# Designing a minibinder against lipoprotein signal peptidase

A surface made mostly of nonpolar helices poses a chemical problem: greasy side chains can settle against it in many ways, while any polar group buried there needs a partner. Bacterial lipoprotein signal peptidase, a membrane enzyme, presented such a site to a 65-residue binder with three helices. All structures and outcomes here were computed, and none was checked at the bench.

Target sequence: MNRLALWFAVALALVVVDQATKAWASAALVYAEPNEVFSWLNITLHHNEGAAFSFLSDAGGWQRYFFTGIAVGVSIIITVWMTRLKPEEYFLGWALALVLSGAVGNVIDRILLGYVVDFISVHWQHWYFPTFNIADSCITLGAIGLLVDGFKSPSKS

Starting binder: QDIFELLFEAFELLLSDDDGDDSRHRRTIYTLKLLAVTTSGPAAYFLFAAAGIYERRFAARRARR

The predicted pose of the binder on its target:
């Protein structure tokens, strides 16, 4: 199996895992009710209804379709980028695969539900991190990978 | 910057045969910004921060030439 097929297969598997965990959380949990797993980890169902720029939510329902369309476009951009990588660019390919899997996972939620399902709640003593999901984790890790790749590729011109 | 301009520029950079570091860094910046616009929650804040850090590093590198 070539690296491109492997990257897309892993991205698909991550989307399946993301969707399965979200479906489980939605069926098994009571909204906003913490379920302690460890002293630092709760499983708490939340619905993330907006991006950081959702201040125009009163403008009607078209906002949902607009941002979904952009997200589809971004997914296409990442896919094309992965097909055009140089033979030595393995690390960048994995970072892009992670970002792609997370972007697709959240887009599916927005299309089907109108919001993104979050259920992972971590904290350190009294400090609580915002809830997230598998897709958010993939995007975050992929973005870290993109940063690392950029810092390891000095200009030669 | 207009969201449609970001998409258009990202696609142009992807279709270009320019494999220089400048093109790759621009693609990274535009992709992170576009993802941040379409993502919500903590991932969106991280994506904007990552894009800003990356953009500042890219600008600093060019300034030293």
């Amino acid at each position: 199996m070539n690296r491109l097929a492997l990257w897309f297969a892993v991205a698909l598997a991550l989307v399946v895992v993301d969707q399965a965990t979200k479906a489980w959380a939605s069926a098994a949990l009571v909204y906003a009710e913490p379920n302690e797993v460890f002293s630092w980890l709760n499983i708490t169902l939340h619905h993330n209804e907006g991006a950081a720029f959702s201040f125009l939510s009163d403008a009607g329902g078209w906002q949902r379709y607009f941002f979904t369309g952009i997200a589809v476009g971004v997914s296409i951009i990442i896919t094309v980028w992965m097909t055009r990588l140089k033979p030595e660019e393995y690390f960048l390919g994995w970072a892009l695969a992670l970002v792609l899997s997370g972007a697709v996972g959240n887009v599916i939620d927005r299309i089907l539900l109108g919001y993104v399902v979050d259920f992972i709640s971590v904290h350190w003593q009294h400090w609580y991190f915002p809830t997230f999901n598998i897709a958010d984790s993939c995007i975050t890790l992929g973005a870290i990978g993109l940063l690392v790749d950029g810092f390891k590729s000095p200009s030669k011109s | 910057q207009d969201i449609f301009e970001l998409l258009f520029e990202a696609f142009e950079l992807l279709l270009s045969d320019d494999d220089g570091d400048d093109s790759r860094h621009r693609r990274t910046i535009y992709t992170l910004k576009l993802l941040a616009v379409t993502t919500s929650g903590p991932a969106a804040y991280f994506l904007f921060a990552a894009a800003g850090i990356y953009e500042r590093r890219f600008a600093a590198r060019r300034a030293r030439r």

Each round tested substitutions in the incumbent, the best design up to that point. Substituted residues always belong to the binder, and the partners they touched belong to the target.

## Round 1: F46->T and Y54->L

In the binder's third helix, F46 lay against target A143 and I144, and Y54 against L147 and G150. The pair of substitutions was predicted to strengthen binding and was kept. T46 met T140, while L54 retained the old partners and added F151. Smaller side chains may have let this helix sit closer, though neither substitution could be credited alone.

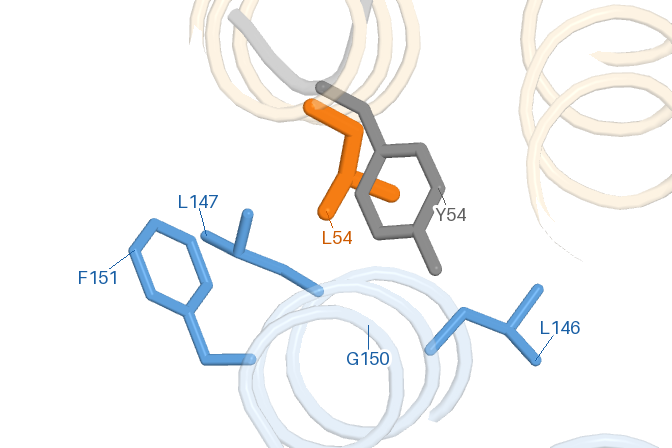
Y54->L near L146, L147, G150 and F151, with the old side chain gray, the new one orange and target residues blue. Each close-up shows one of several predicted models, with close polar atoms joined by dashes; the text goes by what most predictions agree on, which may be fewer bonds.

## Round 2: L14->M and D17->Y

L14, in the first helix, touched target I77 and W81 and hydrogen-bonded to R84 through its backbone; loop residue D17 formed a salt bridge with R84. The predicted effect was neutral, so the incumbent stayed. M14 reproduced leucine's contacts, and Y17 rested against R84, perhaps offsetting the lost charge pair.

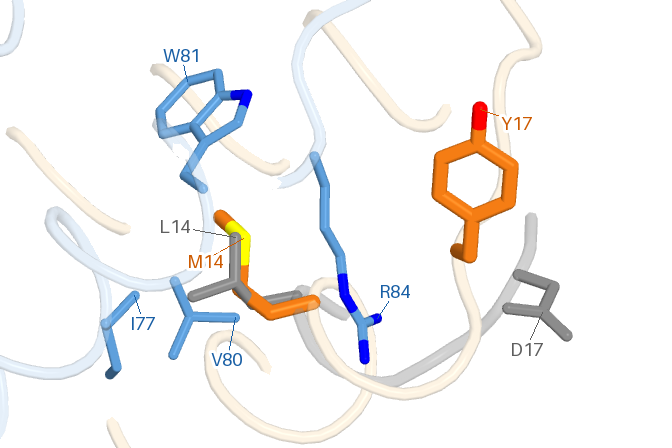
L14->M and D17->Y beside target I77, V80, W81 and R84.

## Round 3: T39->Q and P42->I

Loop residue T39 shared a backbone hydrogen bond with target A52, and P42, in the third helix, touched F129 and P130. The variant outperformed in silico and became the incumbent. Q39 kept that bond, added one to N106 and leaned on I139, while I42 met F129 and F132. An amide reaching a polar partner and a hydrocarbon meeting aromatic rings were both plausible gains.

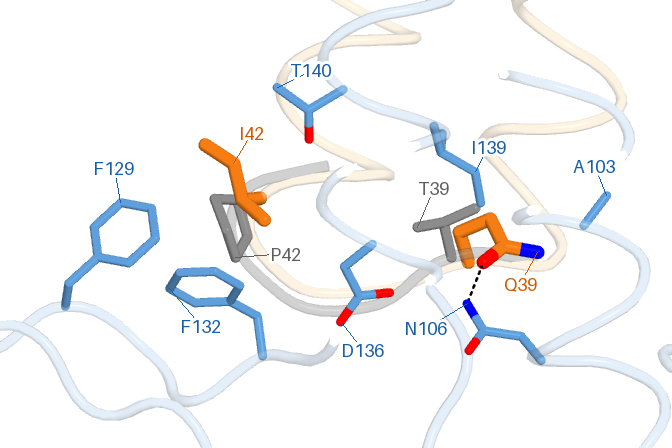
T39->Q and P42->I among target N106, F129, F132 and I139.

## Round 4: A36->V and L54->N

A36, in the second helix, only grazed target A52, whereas L54 covered L147, G150 and F151. This design ranked lower and was dropped. V36 found no stable partner, and N54 retained only L147. A polar amide probably suited that greasy patch poorly, although the valine may have contributed.

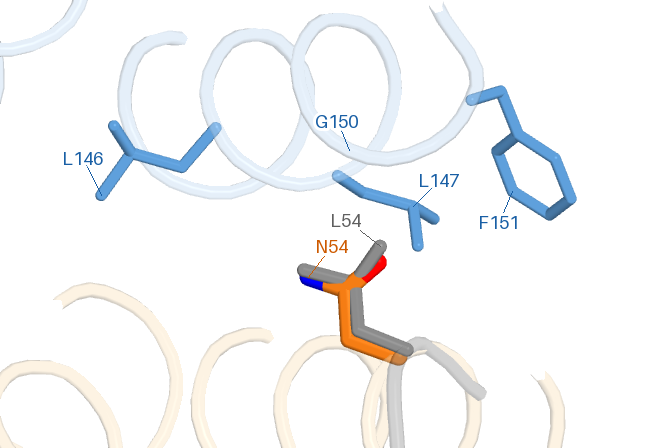
L54->N facing target L147, G150 and F151.

## Round 5: L14->V

L14 sat against target I77, V80 and W81, its backbone bonded to R84. Valine was predicted to be helpful and was carried forward. It preserved all these contacts, and the backbone of binder L15 gained a hydrogen bond to R84. The shorter side chain may have eased the helix end toward that arginine.

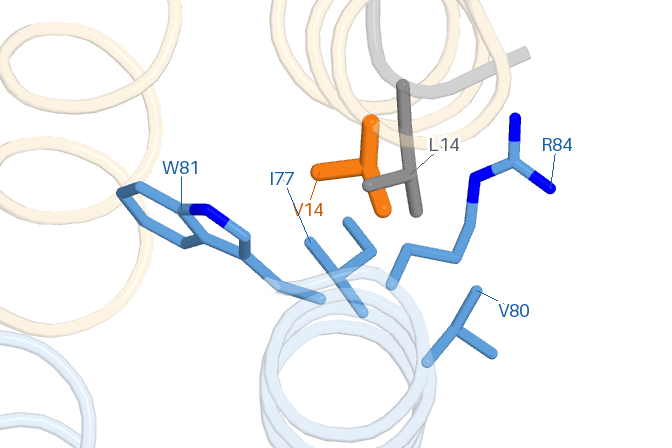
L14->V with target I77, V80, W81 and R84.

## Round 6: F11->R and R24->H

F11, in the first helix, rested on target I77, while R24, in the second, brushed P154. The predicted effect was negative, and both were discarded. H24 hydrogen-bonded to D149, but R11 had no lasting contact, and binder Q39 lost its bond to A52. Placing a charge beside nonpolar I77 was a likely cost.

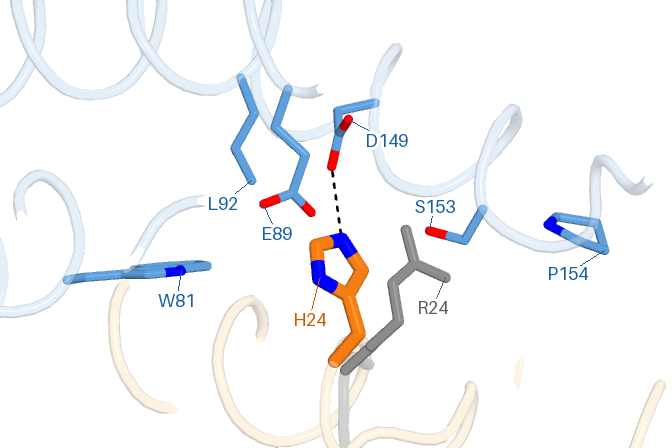
R24->H near target D149, S153 and P154.

## Round 7: R27->D and R57->Q

R27, in the second helix, lay on target W81; R57, in the third, touched F151 and hydrogen-bonded to its backbone. The variant underperformed in silico and was set aside. D27 lost the tryptophan, and Q57 touched F151 without the bond. Arginine's reach and affinity for aromatic rings may have mattered at either site.

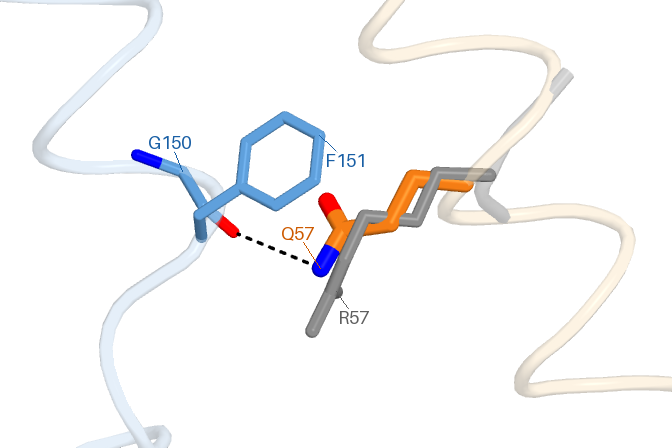
R57->Q beside target G150 and F151.

## Round 8: F11->Y, D19->N, R24->F and Q39->K

F11 contacted target I77, loop residue D19 paired with K86, and R24 skimmed P154. Q39 engaged A52, N106 and I139. Together the substitutions were predicted to weaken binding greatly, and none survived. The binder could not be placed reliably, so no contacts explained the result. Lysine near target R110 was one conceivable source of repulsion.

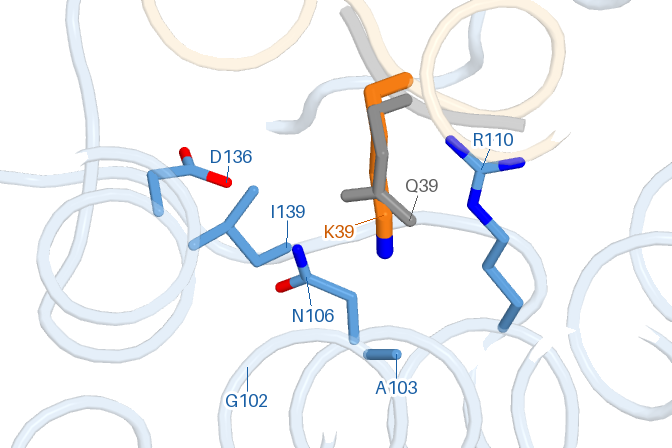
Q39->K near target N106, R110, D136 and I139.

## Round 9: Q39->L and L47->F

Q39 hydrogen-bonded to target A52 and N106, and L47, in the third helix, touched I139 and A143. This pair ranked far lower and was rejected. The binding arrangement became uncertain. Leucine's side chain could not have bonded to N106, and phenylalanine may have crowded its neighbors, but both explanations remained conjecture.

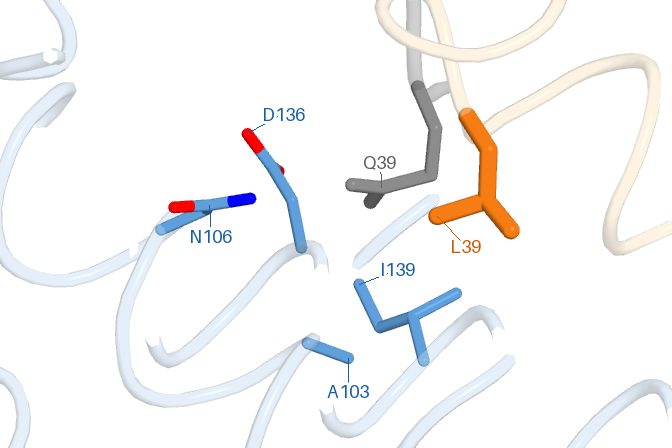
Q39->L among target A103, N106, D136 and I139.

## Round 10: F11->R and Q39->N

F11 lay on target I77, and Q39 reached A52, N106 and I139. The combination was predicted to be harmful, leaving the incumbent in place. R11 did touch I77 this time, though a charged side chain was probably still a poor match. N39 held N106 but lost A52 and I139, so the cause could not be isolated.

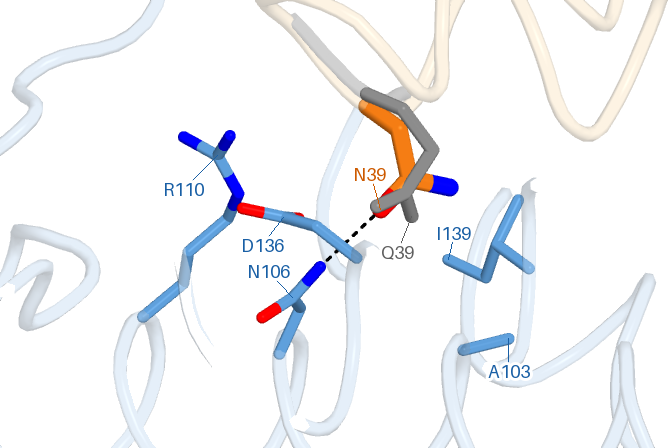
Q39->N near target N106 and I139.

## Round 11: L15->I, V37->F, Q39->M and L54->F

L15's backbone bonded to target R84, and V37, in the second helix, touched F53. Q39 engaged A52, N106 and I139, while L54 covered L147, G150 and F151. The predicted effect was strongly negative, and the set was abandoned. I15 and F54 kept the old partners, and F37 added I70. M39 lay against D136 and I139 without either hydrogen bond, suggesting that extra nonpolar bulk did not replace polar pairing.

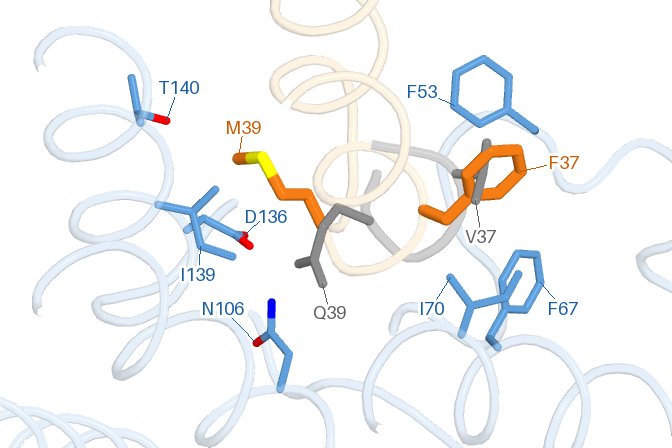
Q39->M and V37->F with target F53, I70, N106, D136 and I139.

## Round 12: D19->N

D19 formed a salt bridge with target K86. Removing its charge was predicted to be harmless but no improvement, so aspartate remained. N19 scarcely reached the lysine. This loop salt bridge apparently contributed little, making D19->N an unlikely sole cause of the round 8 result.

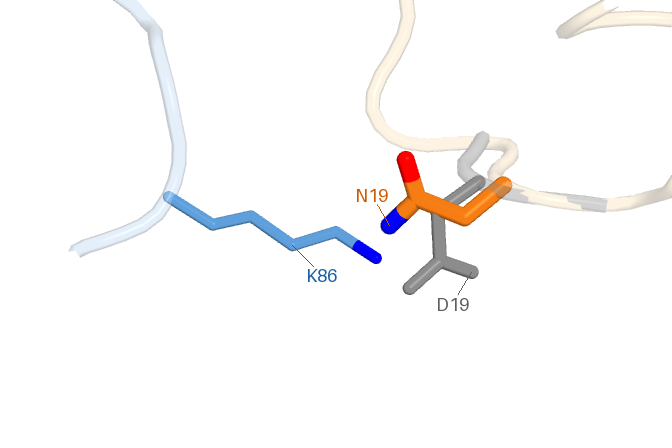
D19->N next to target K86.

## Round 13: Q39->W

Q39 hydrogen-bonded to target A52 and N106 and touched I139. Tryptophan underperformed severely in silico and was not adopted. No trustworthy binding arrangement emerged. This single substitution showed that position 39 alone could upset the modelled complex, probably because the large ring did not fit where the amide had.

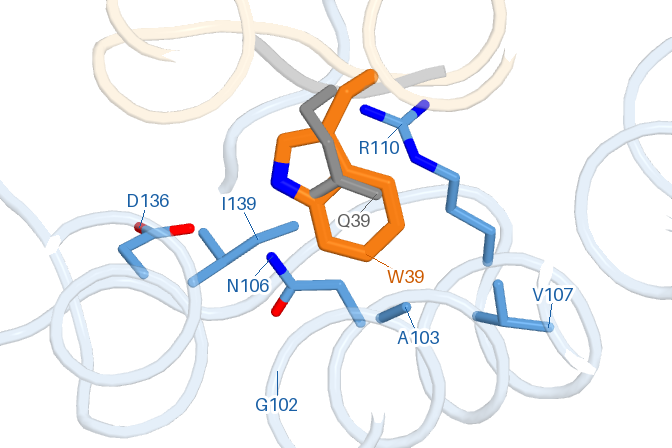
Q39->W among target A103, N106, R110, D136 and I139.

## Round 14: L32->V, L35->Q, Q39->N and L47->T

In the second helix, L32 touched target A143 and L146, and L35 touched V74 and V99. Q39 engaged A52, N106 and I139, and L47 met I139 and A143. The design ranked lower and went no further. V32 lost A143, N39 kept only A52, and T47 merely grazed its partners. Q35 put an amide against the same valines, one plausible penalty among several.

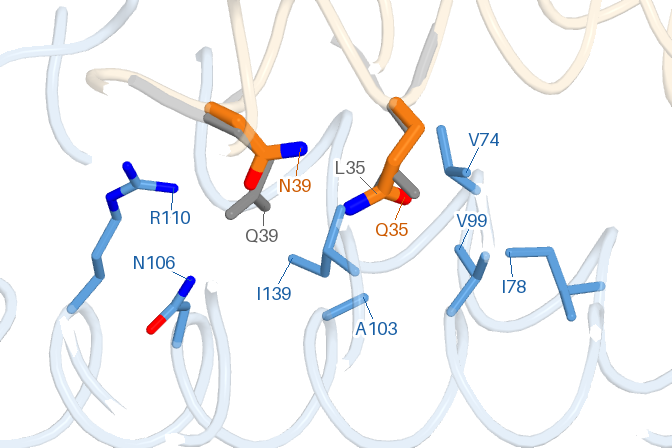
Q39->N and L35->Q with target V74, V99, N106 and I139.

## Round 15: G20->T and L47->S

Loop residue G20 had no regular partner, while L47 contacted target I139 and A143. The pair was predicted to strengthen binding and entered the incumbent. T20 stayed clear of the target, and S47 hardly touched it. Elsewhere, binder I3, F4 and T28 gained F67, I70 and L146, respectively. The binder may have settled differently, but the local contacts did not explain the gain.

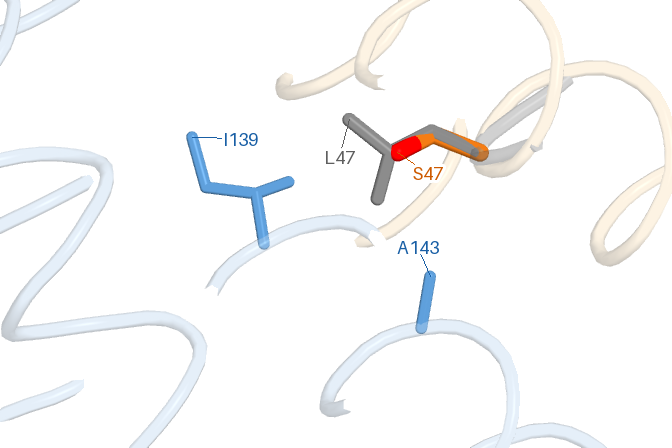
L47->S opposite target I139 and A143.

## Round 16: Q39->N and I42->M

Q39 now bonded to target N106 and touched I139, while I42 met F129, F132 and T140. The variant ranked level with the incumbent, which was retained. N39 kept N106 but lost I139, and M42 added D136. Either the shorter amide sufficed or methionine compensated for it.

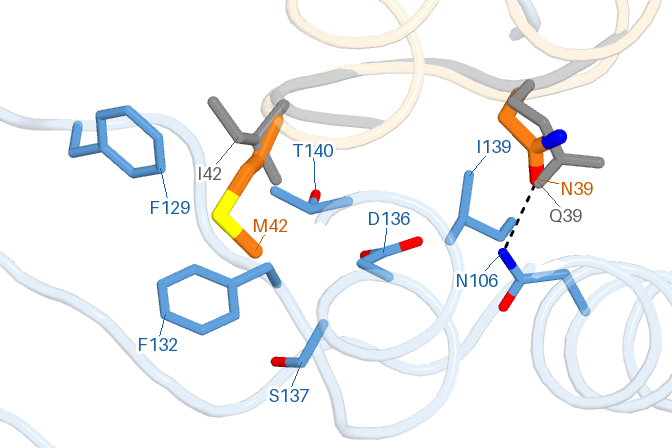
I42->M and Q39->N near target N106, F129, F132, D136 and T140.

## Round 17: I53->L

I53, in the third helix, lay against target L147 and F151. Leucine left predicted binding essentially unchanged and was not kept. L53 touched only L147, so this position's contact with F151 seemed dispensable.

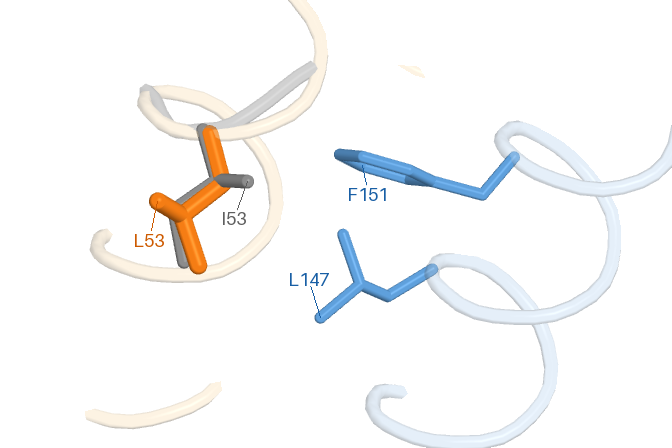
I53->L beside target L147 and F151.

## Round 18: I3->P, F4->V, D21->L and A60->G

Early in the first helix, I3 touched target F66, F67 and I70, and F4 touched F66 and I70. D21, in the second helix, brushed P154; A60, in the third, had no stable partner. The predicted effect was positive, and all were carried forward. P3 lost F67, V4 lost I70, and L21 and G60 added nothing. Proline can suit a helix's first turn, but the contacts left the improvement unexplained.

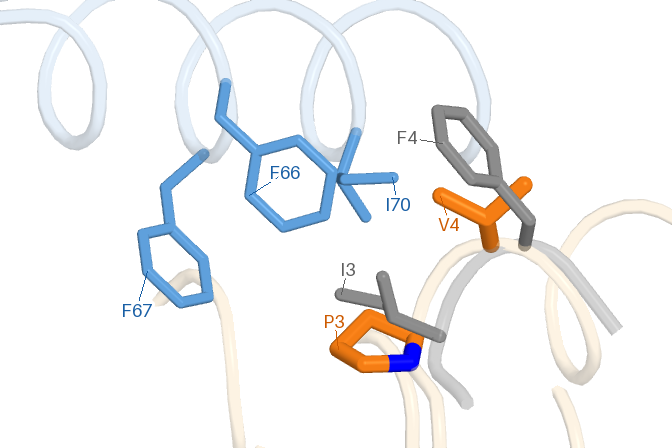
I3->P and F4->V against target F66, F67 and I70.

## Round 19: V14->I, R27->Y, T31->E and Q39->I

V14 touched target V80 and W81 and bonded to R84 through its backbone. R27 lay on W81, second-helix T31 on I78 and W81, and Q39 engaged N106 and I139. These substitutions were predicted to be very harmful and were discarded. The binder's placement was too uncertain to read. A carboxylate against nonpolar I78 and the loss of the amide at 39 were both suspects.

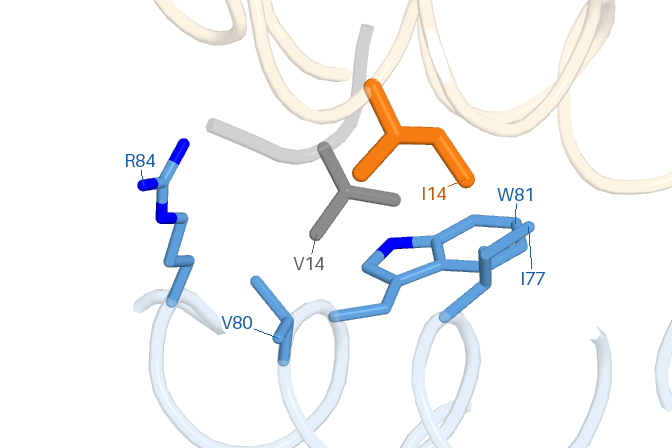
V14->I near target I77, V80, W81 and R84.

## The overall best design

The round 18 design ranked far higher than the start, with a confidently predicted interface. It carried I3->P, F4->V, L14->V, G20->T, D21->L, T39->Q, P42->I, F46->T, L47->S, Y54->L and A60->G.

Final binder: QDPVELLFEAFELVLSDDDTLDSRHRRTIYTLKLLAVTQSGIAAYTSFAAAGILERRFAGRRARR

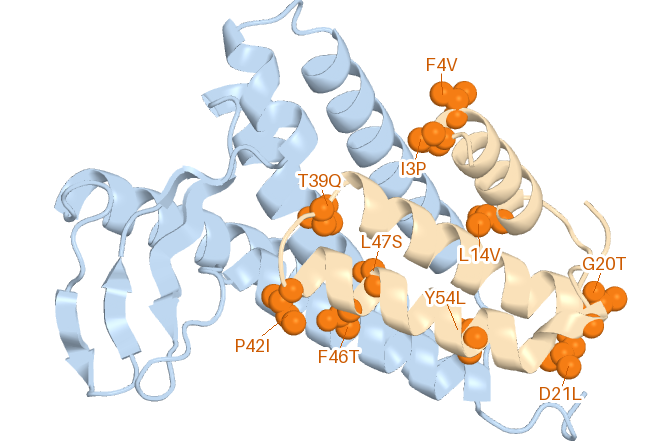
The whole final complex, with the target pale blue, the binder pale orange and side chains differing from the start as orange spheres.

## What this target wants from a binder

The predictions favored nonpolar coverage of the target's helices. Binder L7, F11 and V14 lined the face from G73 to W81, L32 met A143 and L146, L35 met V74 and V99, I42 met F129 and F132, and L54 covered L147, G150 and F151. Moderate size often sufficed: valine ranked above leucine at 14, and small residues at 46 and 47 appeared in improved designs.

Among polar contacts, the predictions favored an amide at binder position 39, with glutamine reaching target N106 and I139. They also supported backbone bonds from 14 and 15 to R84, and arginines at 27 and 57 against W81 and F151. The salt bridge from D19 to K86 appeared optional.

The clearest thing to avoid was tryptophan at 39, and every design with lysine or an aliphatic or methionine side chain there also ranked far lower. Charges at 11 or 31, amides at 35 or 54, and phenylalanine at 47 were disfavored too, though only in combination with other substitutions.